Tuning an antibody against a DUF2969 protein

The surface this antibody covers has three parts: a lysine-rich N-terminal loop, a stretch of beta strand, and one face of a helix near the C-terminus. It belongs to a small DUF2969 domain-containing protein from Apilactobacillus. All structures and outcomes here are computed, so the rankings reflect predicted interfaces and not measured affinities.

The target sequence is: MSKGKKNIEVTLDTQNVNGEEREVLFVGKQEVGFIRQMDEEKFEAVFDEDNVFKAKSLDEGIELLISQYNLHKG

The starting antibody Fv is: VH: EVQLVESGGGLVQPGGSLRLSCAASGFILNVFSMNWVRQAPGKGLEWVGEIGNGNNDFTTHYAESVKGRFTISRDDSKNSLYLQMNSLKTEDTAVYYCARDIFFVKIKSGHIVVPGPWGQGTTVTVSS VL: DIVMTQTPLSLSVTPGQPASISCKSSQSLLDSSGITRLNWVLQKPGQSPQRLIYEASNRLSGVPDRFSGSGSGTDFTLKISRVEAEDVGVYYCMQDLSLTTFGQGTKLEIK

Predicted complex (target, then binder):
């Protein structure tokens, strides 16, 4: 059986929190974490307070959050 | 820079075994579904099998022509994908590609599309 | 298995002229989320395959706008409005609704 749920499984929602833009990642309806841009090539992917990752791009931040979601989903 | 590099191809006799590797770099393997696709000389593309991502516990599926003989596996610590081929037949002669599945992230104005590159292939020849 | 049938299997086209390739599936490629799971893949001579079109009609980045995909259900078409020398290769339709299957391929050549 082929995997086929590409568009519905992962969503980014741009939110503005206290004047700071962040990209909030959802898998389905579940909020997973967010990505914020610190500088042109510096991003921060925040899964939770104990799992915060540096990334070079939005795409890498997305991958890091999804990887963490997969690991903690069990 | 996303890269996929296949290796392990060669000449093998019918009934033999061979293990192909696909080394991934520039991305986290457990995020993506991965495929093996082959192409016999002068022929079209034939899907061999897939391994899902961590979201579906890396479930595997195979084409009927290889089911029971081929096994796809992965090693996340090495960011690598493998194809174990047993009971090889002359019909298995082909170039074997690994390919990353396309991935979508939905946004308000459409999608961010994460592309699905293919490796350059490794040649397997099954001959007496 | 979903069978994918392409026509024609071979095309010879004068540069600057249009080309059209048909693909028919043995069953609908519309998934439960309303997504049509039809793709077009090109393999240029001596190269690895590359995806051109996803979800029947969406071009991947870097694919020239002279390529367009259309169709729904079981009937799909890839059109090239003005064929160029660099378009030579074998075009495959590919479904990924249930497992993955390819059409037989359509070889495009320049006259």
């Amino acid at each position: 059986m082929s995997k086929g749920k590409k568009n519905i499984e992962v969503t980014l929602d741009t939110q503005n929190v206290n004047g700071e833009e962040r990209e909030v990642l959802f898998v389905g309806k579940q909020e997973v974490g967010f990505i914020r841009q610190m500088d042109e090539e510096k991003f921060e992917a925040v899964f939770d307070e104990d799992n915060v990752f540096k990334a070079k791009s939005l795409d890498e931040g997305i991958e890091l959050l999804i990887s963490q979601y997969n690991l903690h989903k069990g | 820079e996303v890269q996929l590099v296949e290796s392990g191809g060669g000449l093998v006799q019918p009934g033999g075994s061979l293990r192909l590797s696909c080394a991934a770099s520039g991305f986290i393997l457990n995020v993506f579904s991965m495929n093996w696709v082959r192409q016999a000389p002068g022929k079209g593309l034939e899907w061999v099998g897939e391994i899902g991502n961590g979201n579906n516990d890396f479930t595997t599926h195979y084409a009927e022509s290889v089911k029971g003989r081929f096994t796809i596996s992965r090693d996340d610590s090495k960011n690598s994908l493998y194809l174990q081929m047993n009971s090889l037949k002359t019909e298995d002669t082909a170039v074997y590609y690994c390919a990353r599945d396309i991935f979508f992230v939905k946004i308000k104005s459409g999608h961010i599309v994460v592309p699905g590159p293919w490796g350059q292939g490794t040649t397997v020849t099954v001959s007496s | 298995d979903i069978v994918m049938t392409q026509t024609p299997l071979s095309l010879s086209v004068t540069p600057g002229q249009p080309a059209s390739i048909s693909c028919k599936s043995s069953q609908s490629l519309l998934d439960s989320s309303g997504i049509t799971r039809l793709n077009w893949v090109l393999q240029k001579p001596g190269q690895s395959p590359q995806r051109l079109i996803y979800e029947a009609s969406n071009r991947l980045s870097g694919v020239p706008d002279r390529f367009s995909g259309s169709g729904s259900g079981t009937d799909f078409t890839l059109k090239i409005s003005r064929v160029e020398a660099e378009d030579v290769g074998v075009y495959y339709c590919m479904q990924d609704l249930s497992l993955t299957t390819f059409g037989q391929g359509t070889k495009l050549e320049i006259k």

Antibody residues are marked heavy or light and numbered sequentially along each chain, not by an antibody numbering scheme. At the start, heavy CDR-H1 lies against the target helix, while heavy CDR-H3 pairs its backbone with the strand at target V10 and L12. Each design makes one change to the reference, the best design so far.

What happens when heavy G54L gives a side chain to a CDR-H2 glycine that only grazes target N70? The design ranks worse, and the start remains the reference. The model cannot place this variant with confidence, so its contacts offer no explanation. The loop may need glycine's small size or backbone freedom here.

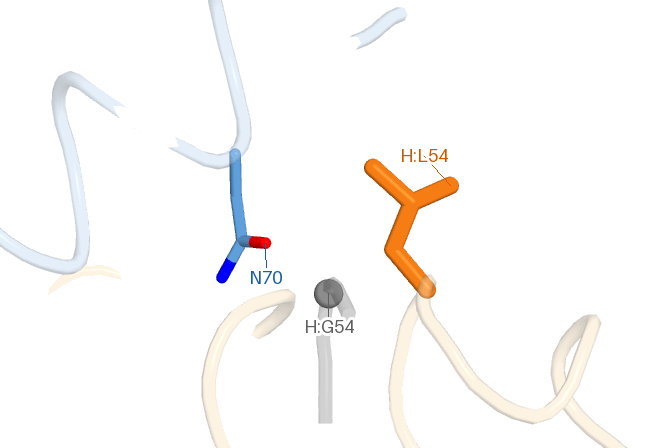
Heavy G54L is shown near target N70, with the old residue in gray, the new one in orange and the target's residues in blue. Only one of the repeated predictions is pictured each time, with dashes for its possible hydrogen bonds; the text goes by what most predictions agree on, which may be fewer bonds.

Next door, heavy N55 lightly brushes target E9, Y69, N70 and K73. How does heavy N55L, a nonpolar replacement of similar size, fare? Predicted affinity increases greatly, and this design becomes the reference. The leucine nestles against target V27, I66 and Y69, and its backbone hydrogen-bonds to N70. The pose also shifts, giving target K73 a hydrogen bond to the heavy G54 backbone and a salt bridge with heavy D57. Burying a hydrophobic patch probably drives the gain, helped by these polar links.

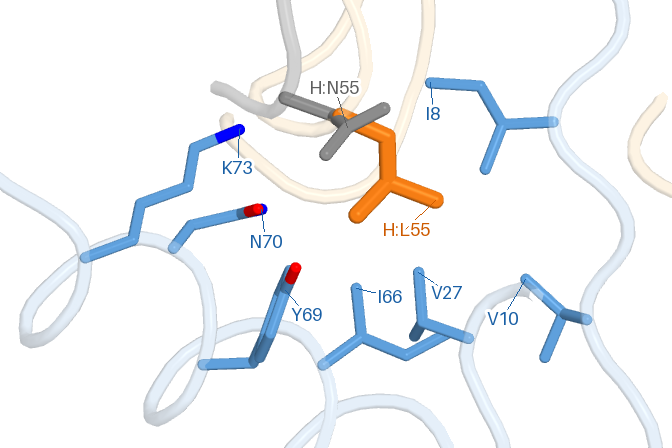
Heavy N55L is shown with target I8, V10, V27, I66, Y69, N70 and K73.

In CDR-L3, light L97 has no lasting contact with the target. Does the larger side chain of light L97F matter? The ranking is about the same, and the leucine stays. The ring reaches target K3, but leaning on a lysine in a terminal loop seems to add little.

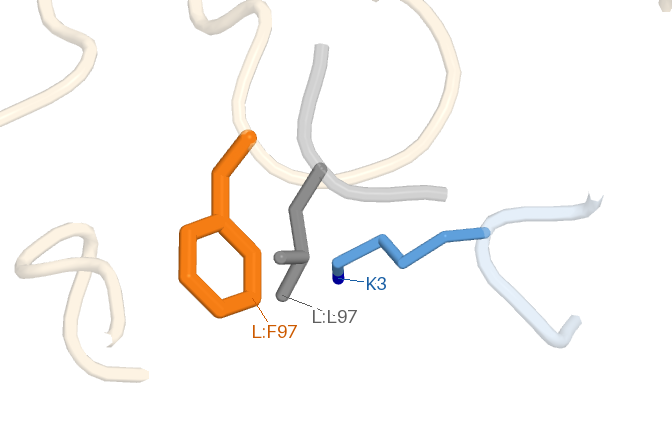
Light L97F is shown beside target K3.

What about an aromatic ring from heavy L55Y, where leucine sits against target V27, I66 and Y69? This design is far inferior by the score and is dropped. Tyrosine lies against target I8 instead, with a backbone hydrogen bond to K73. Heavy G54 and D57 lose their links to target K73, and heavy K106 loses contact with target E9. The ring is probably too large to sit where leucine does.

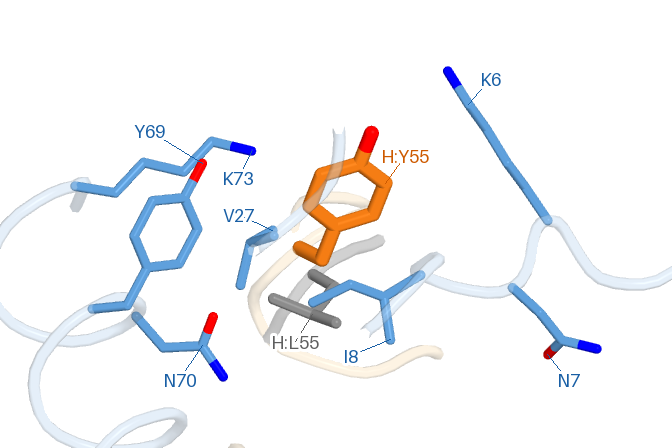
Heavy L55Y is shown among target residues including I8, V27, Y69, N70 and K73.

Light S98, in CDR-L3, makes no consistent target contact. What follows when light S98G removes its side chain? Predicted affinity is essentially unchanged, and the reference stands. Glycine does not engage the target either, and the loop appears to tolerate both residues.

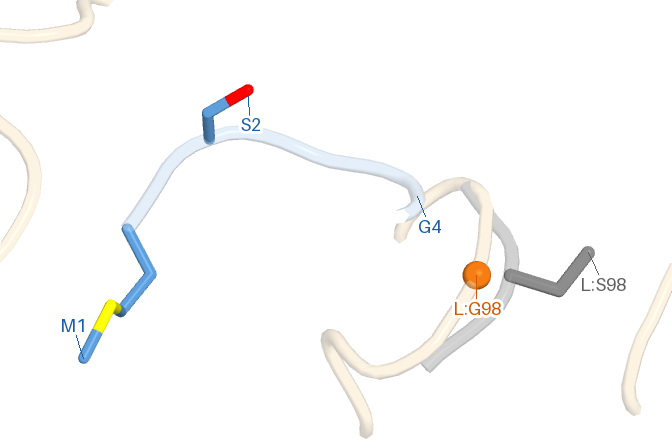
Light S98G is shown with target M1, S2 and G4.

In CDR-L1, light R37 only skims target K5 in the reference. How does light R37Y, trading positive charge for a ring, compare? It ranks about level and is not kept. Tyrosine rests on target K3 and hydrogen-bonds to the G4 backbone, while heavy I28 loses contact with target L64. The gains and the loss may offset each other.

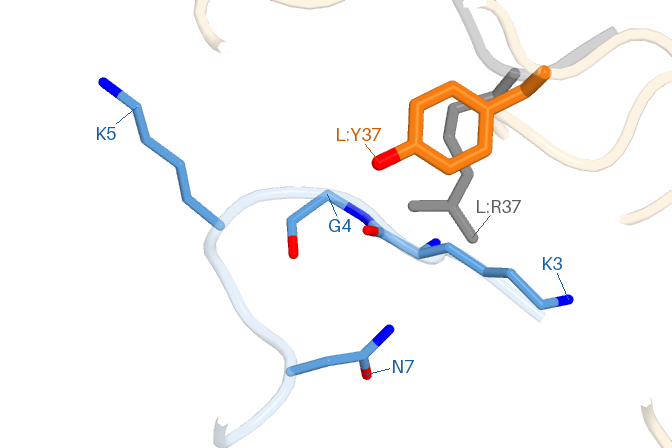
Light R37Y is shown with target K3, G4, K5 and N7.

Does it matter if light T100S trims a methyl group from a CDR-L3 threonine with no stable target contact? The ranking hardly moves, so threonine remains. Serine likewise stays out of the interface, which probably accounts for the tie.

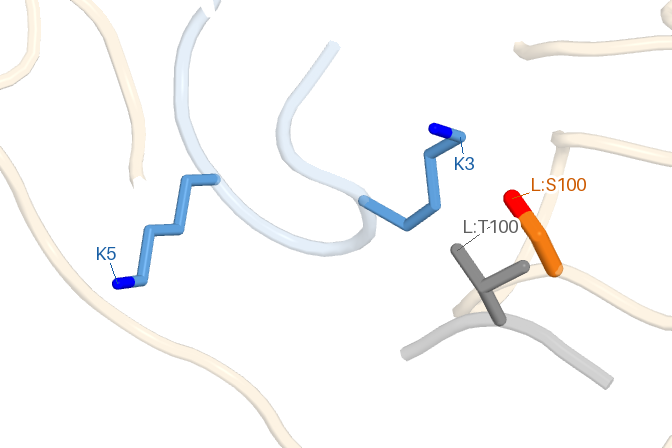
Light T100S is shown with target K3 and K5.

Back in CDR-H2, heavy G52 has no regular contact with the target. What does adding bulk through heavy G52L do? The design ranks higher and becomes the reference, now carrying heavy G52L/N55L. The new leucine lies against target G4. It plausibly fills space between the antibody and the N-terminal loop, whose glycine allows a close approach to the backbone.

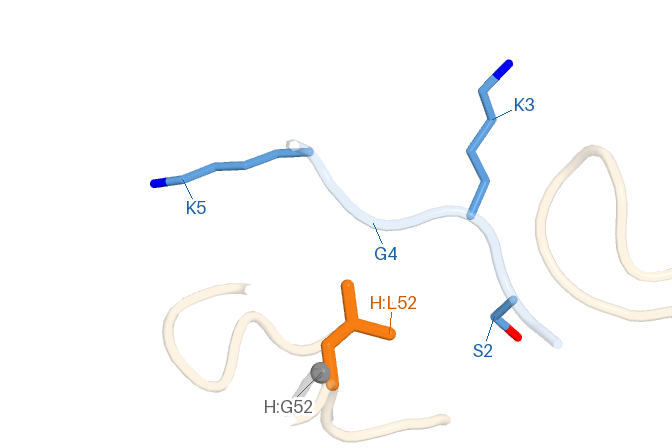
Heavy G52L is shown with target S2, K3, G4 and K5.

Nearby, heavy E50 makes glancing contact with target K3. What if heavy E50D keeps the charge but shortens the side chain? Predicted affinity stays about the same, and glutamate is retained. Aspartate makes no persistent target contact, suggesting that the original touch contributes little.

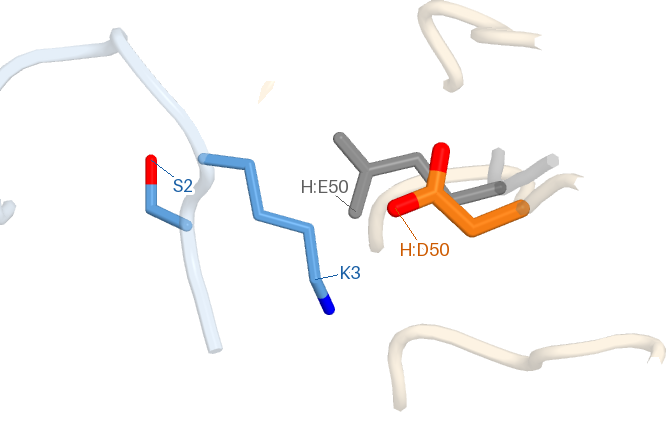
Heavy E50D is shown near target S2 and K3.

In CDR-H3, heavy F103 rests against target V10 on the strand and I66 on the helix. How does heavy F103L, smaller but still hydrophobic, perform? It ranks lower, and phenylalanine stays. Leucine keeps only a faint contact with target I66, so the ring's reach is probably needed to span strand and helix.

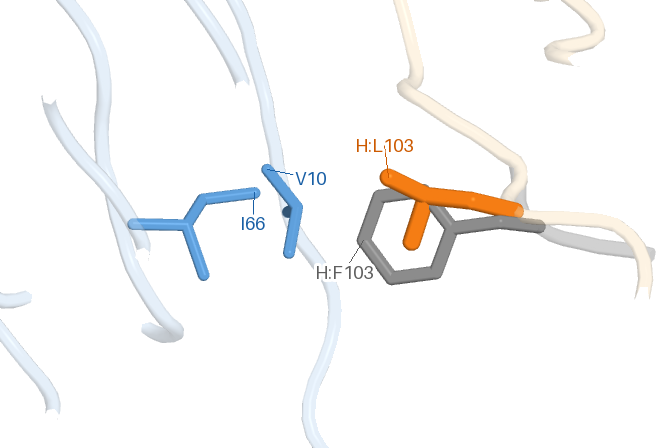
Heavy F103L is shown with target V10 and I66.

With heavy L52 in place, what does heavy L55N do? It restores asparagine where leucine contacts target V27, I66 and Y69 and makes backbone hydrogen bonds to N70 and K73. Predicted affinity decreases sharply, and the reference holds. Asparagine keeps the backbone bond to target N70 but leaves the patch for I8. Together with the tyrosine result, this suggests that the site needs both a nonpolar side chain and a suitable shape.

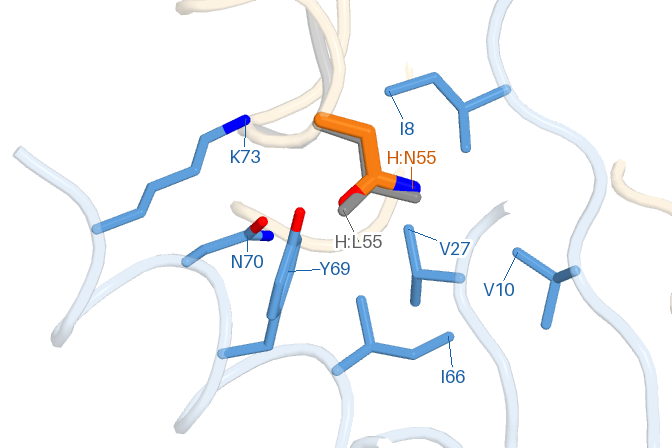
Heavy L55N is shown with target I8, V10, V27, I66, Y69, N70 and K73.

Heavy D101, in CDR-H3, only just reaches target M1 and S2 in the reference. What comes of exchanging acid for aromatic with heavy D101Y? The design is inferior by the score and is set aside. Tyrosine finds no stable target contact, though losing such faint contacts hardly explains the result. Negative charge may be useful near the lysine-rich loop, since this aspartate forms a salt bridge with target K3 in the starting design.

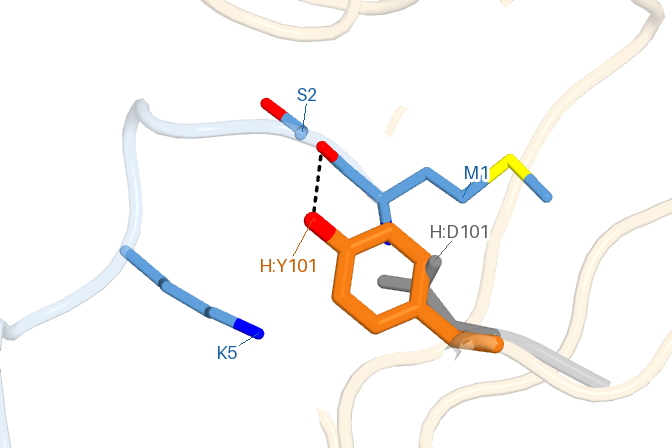
Heavy D101Y is shown with target M1, S2 and K5.

Light S33, in CDR-L1, brushes target N7. Does a negative charge from light S33D make a difference? The two designs rank about equally, and serine is kept. The aspartate has no consistent partner on the target, so the added charge apparently goes unused.

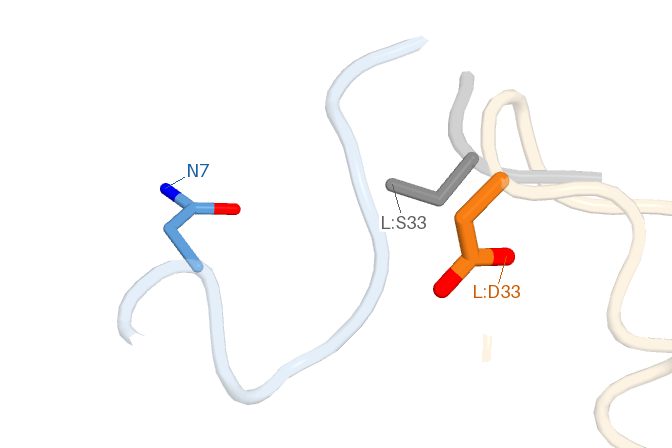
Light S33D is shown near target N7.

In the same loop, light D31 lacks a lasting target contact. What happens when light D31E lengthens it by one carbon? Predicted affinity holds steady, and the reference is unchanged. Glutamate does not engage the target either, so the extra reach seems to be of no use.

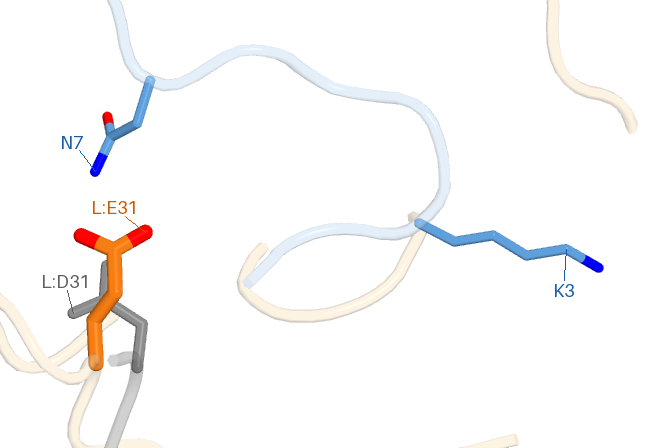
Light D31E is shown with target K3 and N7.

Heavy V114, in CDR-H3, also has no persistent target contact. How does enlarging it through heavy V114F turn out? The design is superior by the score and becomes the reference. The ring settles on the target helix at D59, I62 and E63, probably covering the isoleucine and the nonpolar stems of the two acids. Elsewhere, heavy L52 contacts target K5, heavy D101 forms a salt bridge with that lysine, and heavy H61 hydrogen-bonds to the target K3 backbone, while heavy V105 loses contact with target I62. These adjustments may share in the gain.

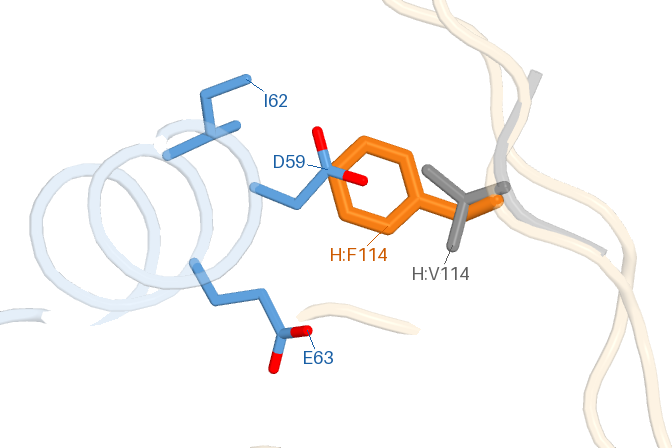
Heavy V114F is shown with target D59, I62 and E63.

In CDR-H1, heavy F32 lies against target E63. How does the polar amide of heavy F32N suit that charged neighbor? The design ranks worse, so phenylalanine remains. Asparagine scarcely reaches target E63, and light R37 loses its contact with target M1. A broad ring probably covers the glutamate's carbon chain better than a short amide can.

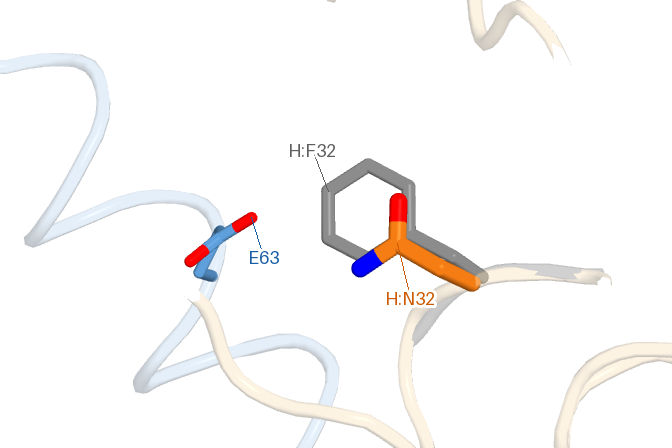
Heavy F32N is shown beside target E63.

The best design overall carries heavy G52L/N55L/V114F with an unchanged light chain. It ranks far better than the start, and its interface is predicted with confidence.

Its sequence is: VH: EVQLVESGGGLVQPGGSLRLSCAASGFILNVFSMNWVRQAPGKGLEWVGEILNGLNDFTTHYAESVKGRFTISRDDSKNSLYLQMNSLKTEDTAVYYCARDIFFVKIKSGHIVFPGPWGQGTTVTVSS VL: DIVMTQTPLSLSVTPGQPASISCKSSQSLLDSSGITRLNWVLQKPGQSPQRLIYEASNRLSGVPDRFSGSGSGTDFTLKISRVEAEDVGVYYCMQDLSLTTFGQGTKLEIK

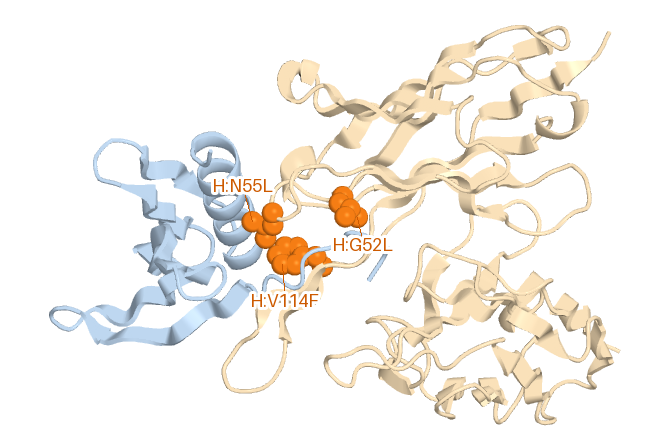
The whole final complex is shown with the target in pale blue, the antibody in pale orange and the side chains of heavy G52L/N55L/V114F as orange spheres.

Against this target, the predictions favor well-fitted hydrophobic side chains on the heavy chain. Leucine at heavy 55 has the largest effect, sitting on target V27, I66 and Y69. Leucine at heavy 52 meets the N-terminal loop, phenylalanine at heavy 103 spans strand and helix, and phenylalanines at heavy 32 and 114 cover the helix around target E63. Heavy I28, N30 and V31 along the helix, and heavy V105, K106 and I107 along the strand, also carry the modelled interface, although no design varies them.

Around this core, the predictions favor keeping glycine at heavy 54 and aspartate at heavy 101. That aspartate pairs with target K5 in the final model, as heavy D57 does with target K6 and K73. They disfavor tyrosine or asparagine at heavy 55, leucine at heavy 54, tyrosine at heavy 101, and the smaller replacements tried for the rings at heavy 32 and 103. The light-chain positions tested lie at or beyond the rim of the interface, where the changes make little difference to predicted affinity.